Antibody variants against the ribonuclease VapC

How does an antibody cover exposed hydrophobic side chains while satisfying the charges around them? This largely helical site on ribonuclease VapC from Nitrobacteraceae sets phenylalanines, leucines and an isoleucine among many acidic residues and a few basic ones. All structures and outcomes here are computed predictions, and none comes from an assay.

Target: MIVMDASAALAMFLDEREHLANDELFESLADQQFVVPAHWHAEIGNALTTNVRRGRLTPDKLEYALHNLKILEVITQSPPEFDDIAVAVRRALDSGLTYYDELYVRLAEFRNLPLFTFDGQMRKAARQRGVEILPG

Starting Fv: VH: EVTLKESGPALVKPTQTLTLTCTFSGFLLTNNLSYIGWIRQPPGKALEWLANIFSNDEKYYNPSLKNRLTISKDTSKNQVVLTMTNMDPVDTATYYCARRIRSSLRVWGQGTMVTVSS VL: DIQMTQSPSSLSASVGDRVTITCLASEDINYALAWYQQKPGKAPKLLIYAASNLRSGVPSRFSGSGSGTDYTLTISSLQPEDFATYYCQQNNFNIFTFGGGTKVEIK

The two are predicted to dock like this:
């Protein structure tokens, strides 16, 4: 199982990055189940809406992206309980992460799962917490 | 090691239903970045795609053959099954199953020759 | 339905020749194109994926290029083991279409 960052999933399936994707990376992911925080779907929807509005994503490419993201079949983690918020806020501030990015690193740490992300700050925080990072 | 192997009858009579099984090993259908497709090749002719099946049981068929094809899977047995109805001599071909990763058919079975004749 | 027109259907060439094979898609396939090599009696083997990415272990004399509807496979210096049939394949929107194939024969 792997924790899948929404921005990484988008980067893999939008046209501008497809040709640069390592074939071995896709093969390594093809046998995995993906776990995501509860806010993942909202992040995906917001990112797609923003990319269409800014002219970065045509209607045809939106349909392609929606299809590819659907086929990931992510497993959604239950929302955090209120008492978990204070700890997550403090850790996000200490690491320079947004609260949303913190939830990815926290999920990977709590379940002892690798985190898949291209984001440099998330990768740094994950390393400091002993979370395995993909791609390596 | 990733492998696929096709199995089924070598000879089928016209009008009969063909059933082919793809048995795979070295991977699981855990997400839709990887899926199984069927392709055929008549002797001396081009490759023709038949059908795909995804982990979530979504299925896609060649539009010209859609009414004759059914694809299914049994993930507990690592098997994908293709059924093709109303076989005709023009359906004589080598039938392949293959694993697709995103943009390509990366691993192919050895193929099984199916002859359709009286 | 996306149609792939592959040309030429056959060609004769000598060892050392530069060989160019083209595929034309009926609509924009946005680099969703692969190239396969097939030798008689064997399953196809992947050479190039996503239009231009060489599969690991494929010799560097093979290259892919193109965009939109026009794609090309090039063999910069033909070797004896390269005599085979070559197929392009599009995979946009999970409906696959193969080109008609190009048989490369010894001259």
């Amino acid at each position: 199982m792997i924790v899948m960052d929404a921005s990484a999933a988008l980067a893999m399936f939008l046209d501008e990055r497809e040709h640069l994707a390592n074939d071995e990376l896709f093969e390594s992911l093809a046998d995995q189940q993906f776990v995501v925080p509860a806010h993942w779907h909202a992040e995906i929807g917001n990112a797609l809406t923003t990319n269409v509005r800014r002219g970065r994503l045509t209607p045809d490419k939106l349909e392609y992206a929606l299809h590819n993201l659907k086929i990931l079949e992510v497993i959604t983690q239950s929302p955090p309980e209120f008492d978990d918020i204070a700890v997550a806020v403090r850790r996000a501030l200490d690491s320079g992460l947004t609260y949303y990015d913190e939830l990815y690193v926290r999920l990977a740490e709590f379940r002892n799962l690798p985190l898949f992300t291209f984001d440099g700050q998330m990768r740094k925080a994950a390393r400091q917490r002993g979370v395995e990072i993909l791609p390596g | 090691e990733v492998t696929l192997k096709e199995s089924g009858p070598a000879l089928v009579k016209p009008t009969q239903t063909l059933t082919l099984t793809c048995t795979f090993s070295g991977f699981l259908l855990t997400n839709n970045l990887s899926y199984i497709g069927w392709i055929r090749q008549p002797p001396g002719k081009a490759l023709e795609w038949l059908a795909n099946i995804f982990s979530n049981d979504e299925k896609y068929y060649n539009p010209s053959l859609k009414n004759r094809l059914t694809i299914s899977k049994d993930t507990s047995k690592n098997q994908v099954v293709l059924t093709m109805t109303n076989m005709d001599p023009v359906d004589t071909a080598t039938y392949y199953c293959a694993r697709r990763i995103r943009s390509s058919l990366r691993v192919w079975g050895q193929g099984t020759m199916v002859t359709v004749s009286s | 339905d996306i149609q792939m027109t592959q040309s030429p259907s056959s060609l004769s060439a000598s060892v050392g020749d530069r060989v160019t094979i083209t595929c034309l898609a009926s609509e924009d396939i946005n680099y969703a194109l692969a190239w396969y090599q097939q030798k008689p009696g064997k399953a196809p083997k992947l050479l190039i994926y996503a239009a231009s990415n060489l599969r690991s272990g494929v010799p560097s004399r093979f290259s892919g290029s193109g965009s939109g509807t026009d794609y090309t496979l090039t063999i910069s210096s033909l070797q004896p083991e390269d005599f085979a049939t070559y197929y392009c394949q599009q995979n946009n929107f999970n409906i696959f279409t193969f080109g008609g194939g190009t048989k490369v024969e010894i001259k």

Numbering runs sequentially along each chain. Antibody residues are marked VH or VL, and unmarked residues belong to the target. Each variant is made from, and compared with, the incumbent, the best design so far.

1. Q: What does VL Y31D + N92Y, in CDR-L1 and CDR-L3, do? A: Predicted binding is stronger, and both mutations are kept. Neither original residue has a lasting contact. Now VL Asp31 forms a salt bridge with Arg17, despite the like charge of nearby Asp15, and VL Tyr92 lies against Tyr64. Either pairing could explain the gain.

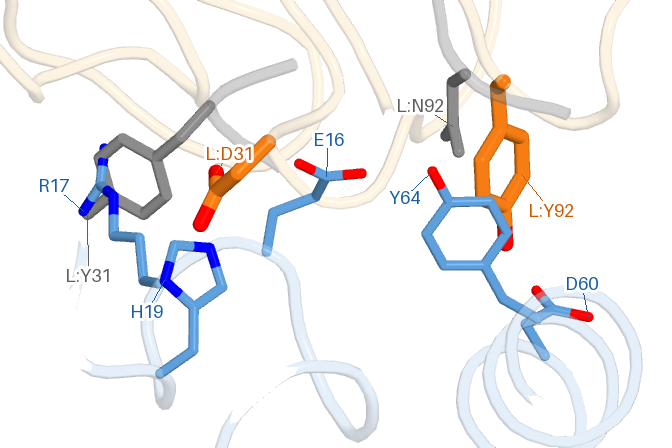
VL Y31D + N92Y near Arg17 and Tyr64, with old side chains gray, new ones orange and target residues blue. Only one of the repeated predictions is pictured each time, with dashes for its possible hydrogen bonds; the text counts only contacts that most of the models share.

2. Q: How does VH S103Y, in CDR-H3, fare? A: It scores far below the incumbent. VH Ser103 hydrogen-bonds to Glu16, whereas the tyrosine cannot be placed reliably. The ring may be too large here, though no dependable structure shows this.

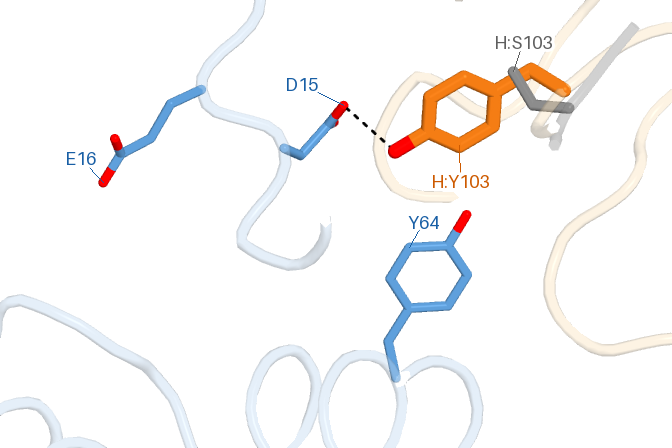
VH S103Y with Asp15, Glu16 and Tyr64.

3. Q: What follows from VH N31R in CDR-H1? A: Computed binding goes down. VH Asn31 hydrogen-bonds to the backbone of Leu29 and Gln32. Arginine bonds to the backbone of Asp31 instead, and neighboring VH Asn32 shifts off Ile71. The short amide seems better matched to this stretch of backbone.

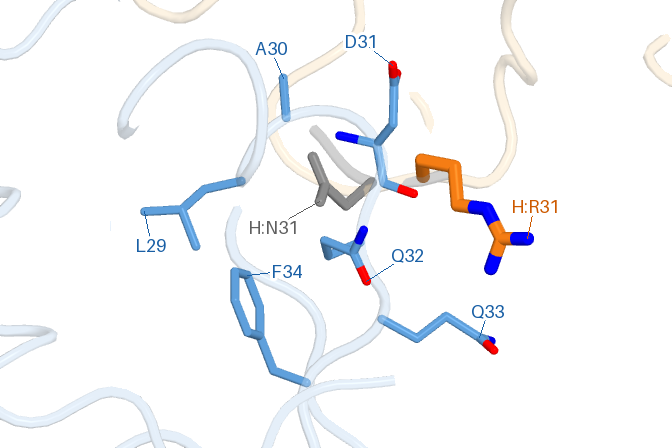
VH N31R beside target residues Leu29 through Phe34.

4. Q: Does VL R55K + Y92F, in CDR-L2 and CDR-L3, help or hurt? A: It is expected to hurt. VL Arg55 forms salt bridges with Asp23 and Glu27, while lysine only grazes Asp23. VL Phe92 still meets Tyr64, but VH Ser103 loses its bond to Glu16. The lost polar contacts are a plausible cause, though the mutations are not separated.

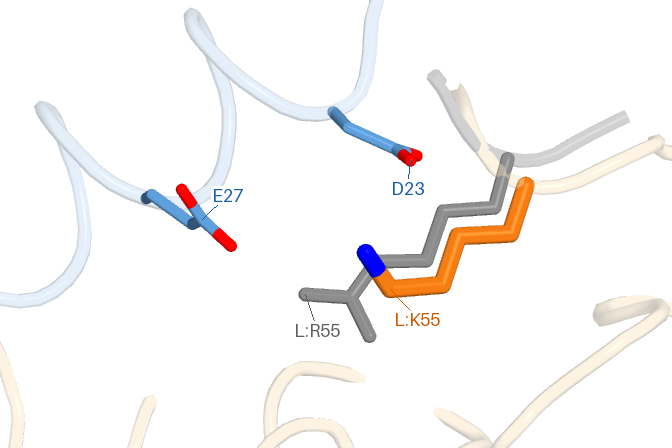
VL R55K with Asp23 and Glu27.

5. Q: What is the effect of VH N32G in CDR-H1? A: It scores above the incumbent and replaces it. The asparagine hydrogen-bonds to Glu73 and the Ile71 backbone, and glycine reaches both through its own backbone. VH Ser55 also gains a bond to Glu73, and VH Glu58 a salt bridge to Lys70. Removing the side chain may let the loop settle more comfortably.

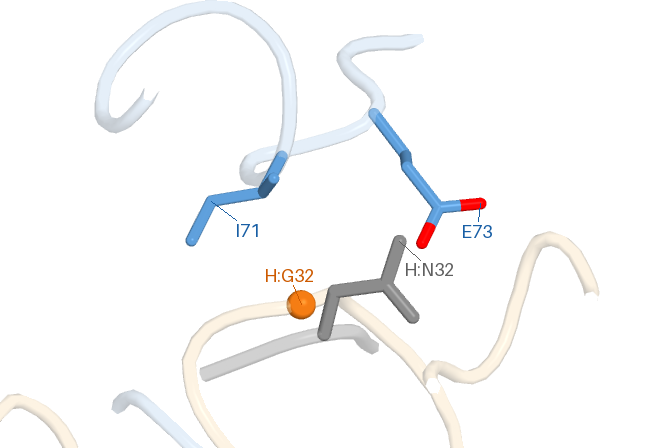
VH N32G with Ile71 and Glu73.

6. Q: What about VH S34L + VL N53E, in CDR-H1 and CDR-L2? A: Predicted binding is weaker. Leucine makes fuller contact with Ala30 than serine does, but VL Glu53 loses the asparagine's faint touch on Arg17. VH Arg99 switches from Asp31 to Glu27, and VH Arg102 from the backbone of Met12 to that of Glu16. These exchanges reveal no clear cause.

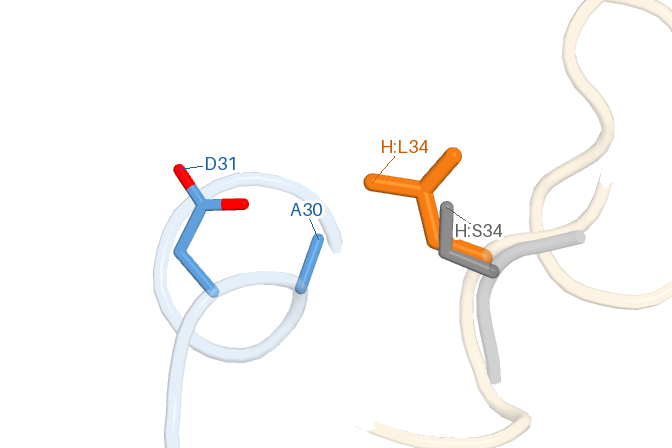
VH S34L beside target Ala30 and Asp31.

7. Q: How does VL A51N, in CDR-L2, compare? A: It scores below the incumbent. Both side chains merely brush Arg17, so the contacts do not explain the loss.

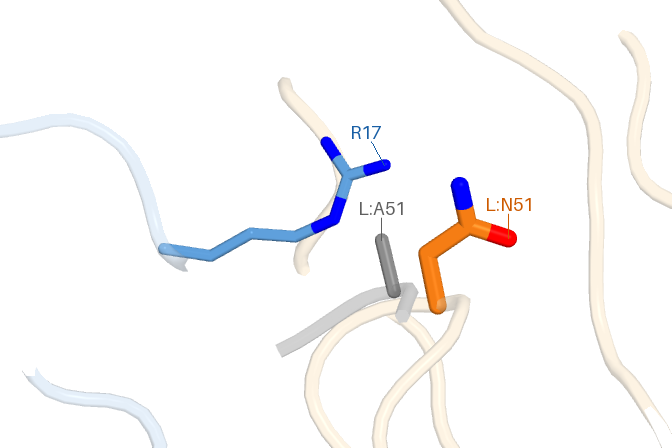
VL A51N with Arg17.

8. Q: Does VH T30I, in CDR-H1, help or hurt? A: It is expected to help, and is carried forward. Both residues rest against Asp31 and Gln32, and elsewhere VL Tyr49 gains contact with Phe26. Isoleucine's larger nonpolar surface may cover the same spot better.

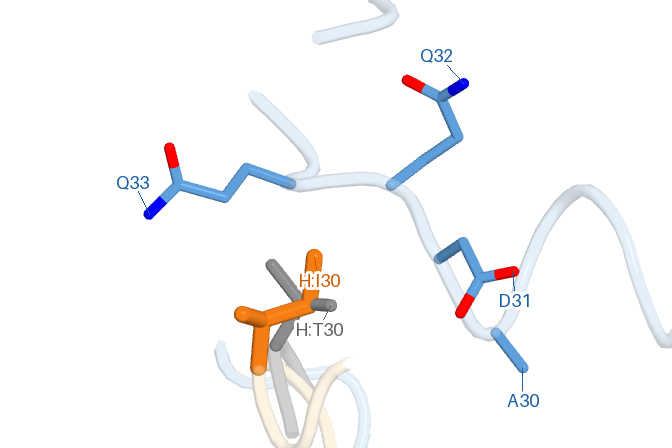
VH T30I beside target residues Ala30 through Gln33.

9. Q: What does VH S55I + VL R55K, in CDR-H2 and CDR-L2, do? A: Computed binding is about level, so the incumbent stays. Isoleucine gives up the serine's hydrogen bond to Glu73, but VH Asn56 gains one. VL Arg55 only skims Asp23 and Glu27 in this incumbent, while lysine forms a salt bridge with Asp23. Gains and losses may cancel.

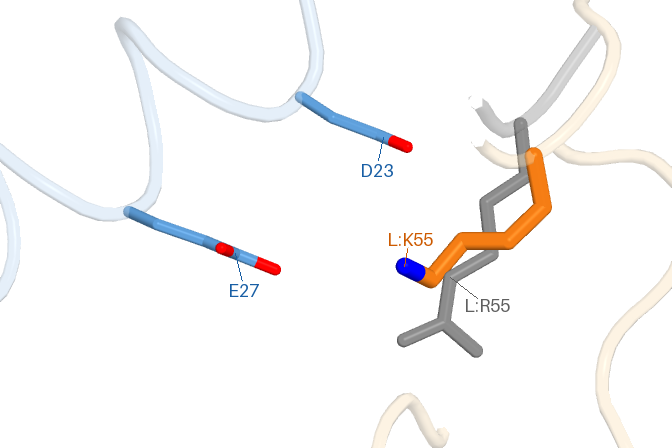
VL R55K near Asp23 and Glu27.

10. Q: What follows from VH Y60S + R100G, in CDR-H2 and CDR-H3? A: Computed binding goes up, giving a new incumbent. Serine loses the tyrosine's marginal contact with His67, and neither residue at VH position 100 steadily engages the target. VH Asn31 and VH Asn56 gain backbone hydrogen bonds to Glu73, while bonds from VH Gly32 to Ile71 and VH Arg102 to Met12 disappear. The benefit is probably indirect, perhaps through loop shape.

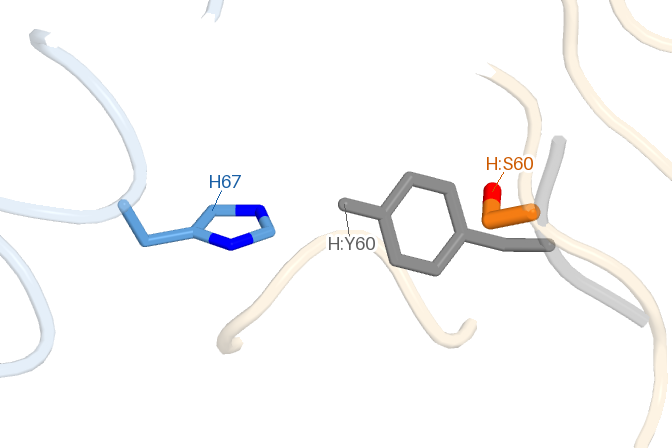
VH Y60S with His67.

11. Q: What is the effect of VH R106I in CDR-H3? A: Predicted binding weakens. The arginine forms salt bridges with Asp23 and Glu27 and leans on Phe26, whereas isoleucine keeps only packing against Glu27. This acidic pair appears to want a positive partner.

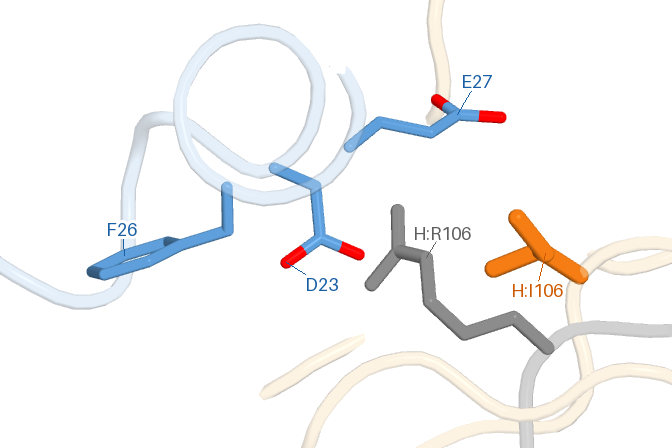
VH R106I with Asp23, Phe26 and Glu27.

12. Q: How does VH I30H + VL N53M fare? A: Computed binding goes down sharply. Histidine touches Asp31, Gln32 and Gln33, just as isoleucine does. Methionine stays against Ala21 but loses the asparagine's packing with Arg17 and its hydrogen bond to that residue's backbone. The salt bridge from VH Glu58 to Lys70 also goes. Lost polar contacts may matter, but neither mutation can be blamed alone.

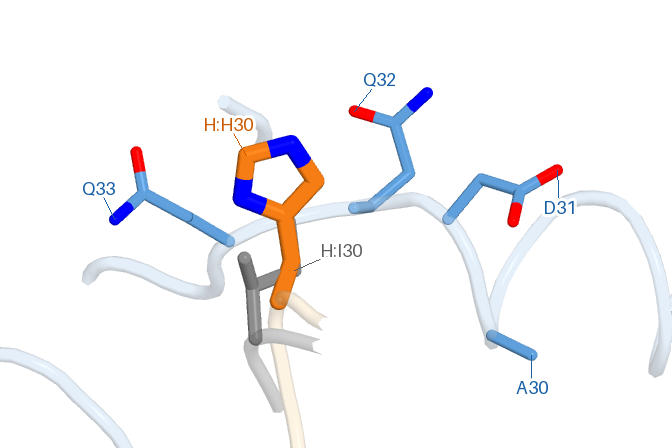
VH I30H beside target residues Ala30 through Gln33.

13. Q: What about VH E58D + VL N30S, in CDR-H2 and CDR-L1? A: The pair is expected to hurt. VH Glu58 forms a salt bridge with Lys70 and touches Ile71, and aspartate, one carbon shorter, apparently reaches neither. VL Ser30 settles against Tyr64, which the asparagine only grazes, and VL Asp28 gains a salt bridge to Lys61, but these seem not to compensate.

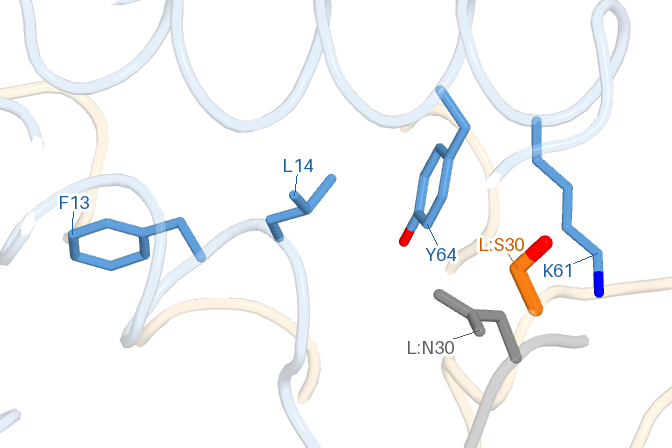
VL N30S with Leu14, Lys61 and Tyr64.

14. Q: How does VH R102L + VL D31T, in CDR-H3 and CDR-L1, compare? A: It scores below the incumbent. Leucine keeps the arginine's packing with Phe13, Glu16 and Phe26, but loses its salt bridge to Glu16 and hydrogen bonds to Tyr64 and Asn68. VL Thr31 touches Arg17 without the aspartate's salt bridge. At one or both positions, packing seems a poor substitute for polar pairing.

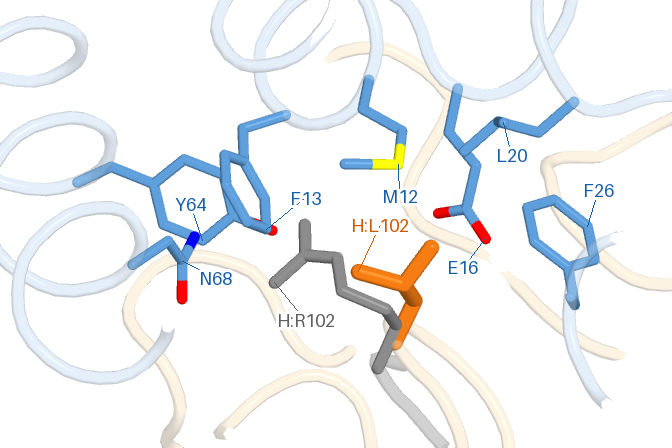
VH R102L with Phe13, Glu16, Phe26, Tyr64 and Asn68.

15. Q: What does VH G32L + R99Y, in CDR-H1 and CDR-H3, do? A: Predicted binding is much weaker. Leucine presses on Ile71 and Glu73, which glycine now only brushes, and VH Asn31 and VH Ser55 lose their bonds to Glu73. Tyrosine trades the arginine's salt bridge with Asp31 for a glancing contact. Crowding, lost charge or both could be responsible.

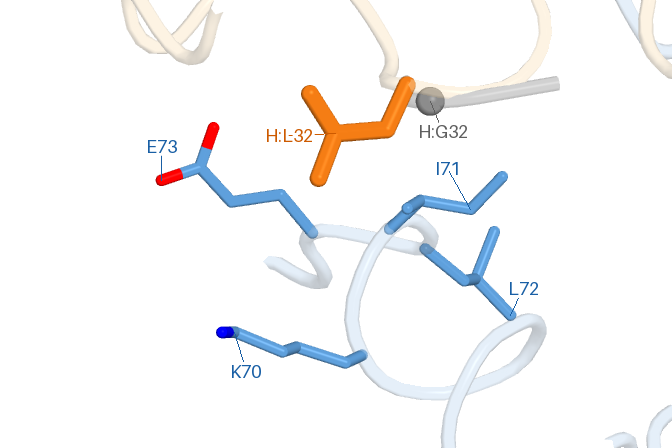
VH G32L beside target residues Lys70 through Glu73.

16. Q: What follows from VH S60Y + S103T? A: Predicted binding is stronger, and both mutations are kept. The restored VH Tyr60 lies against His67 and Ile71, where serine has no stable contact. VH Thr103 preserves the hydrogen bond to Glu16, and VH Leu33 gains contact with Met12. Both removing and restoring the tyrosine accompany gains, each time with another mutation, so its own contribution is unresolved.

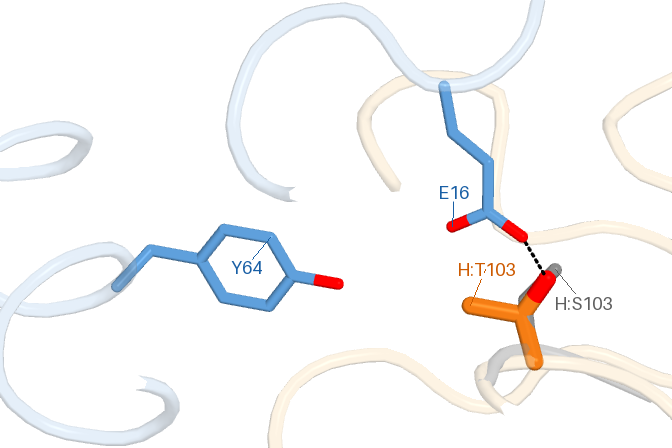
VH S103T with Glu16 and Tyr64.

Variant 16 is the best overall, with predicted binding far stronger than the start and a confidently modelled interface. It carries VH T30I + N32G + R100G + S103T and VL Y31D + N92Y.

Final Fv: VH: EVTLKESGPALVKPTQTLTLTCTFSGFLLINGLSYIGWIRQPPGKALEWLANIFSNDEKYYNPSLKNRLTISKDTSKNQVVLTMTNMDPVDTATYYCARGIRTSLRVWGQGTMVTVSS VL: DIQMTQSPSSLSASVGDRVTITCLASEDINDALAWYQQKPGKAPKLLIYAASNLRSGVPSRFSGSGSGTDYTLTISSLQPEDFATYYCQQNYFNIFTFGGGTKVEIK

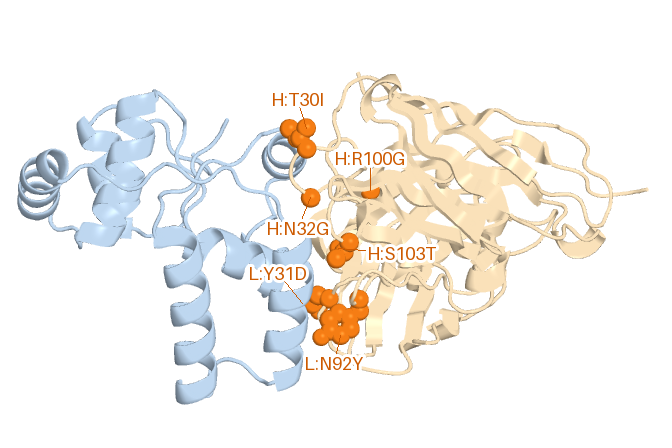
The final complex, with the target pale blue, the antibody pale orange and side chains that differ from the start as orange spheres.

The predictions favor a hydrophobic center ringed by matched charges. In the center, VH Leu33 meets Met12, Phe13, Leu29, Phe34 and Leu72, VH Ile101 meets Phe26, and VH Phe54 meets Ile71, though no variant tests these three. Around them, the modelled interface pairs VH Arg106 with Asp23 and Glu27, VH Arg102 with Glu16, VH Arg99 with Asp31, VH Glu58 with Lys70, and VL Asp31 with Arg17. Of these charges, only VH Arg106 is tested alone.

In CDR-H1, the predictions favor nonpolar VH Ile30, the backbone-binding amide of VH Asn31 and compact VH Gly32. They also favor a small hydroxyl side chain at VH position 103 and alanine over asparagine at VL position 51. Paired mutations lend weaker support to VL Asn53 and VL Tyr92. They argue against bulk at VH positions 32 and 103, and against shortening or neutralizing the side chains that reach the target's charges.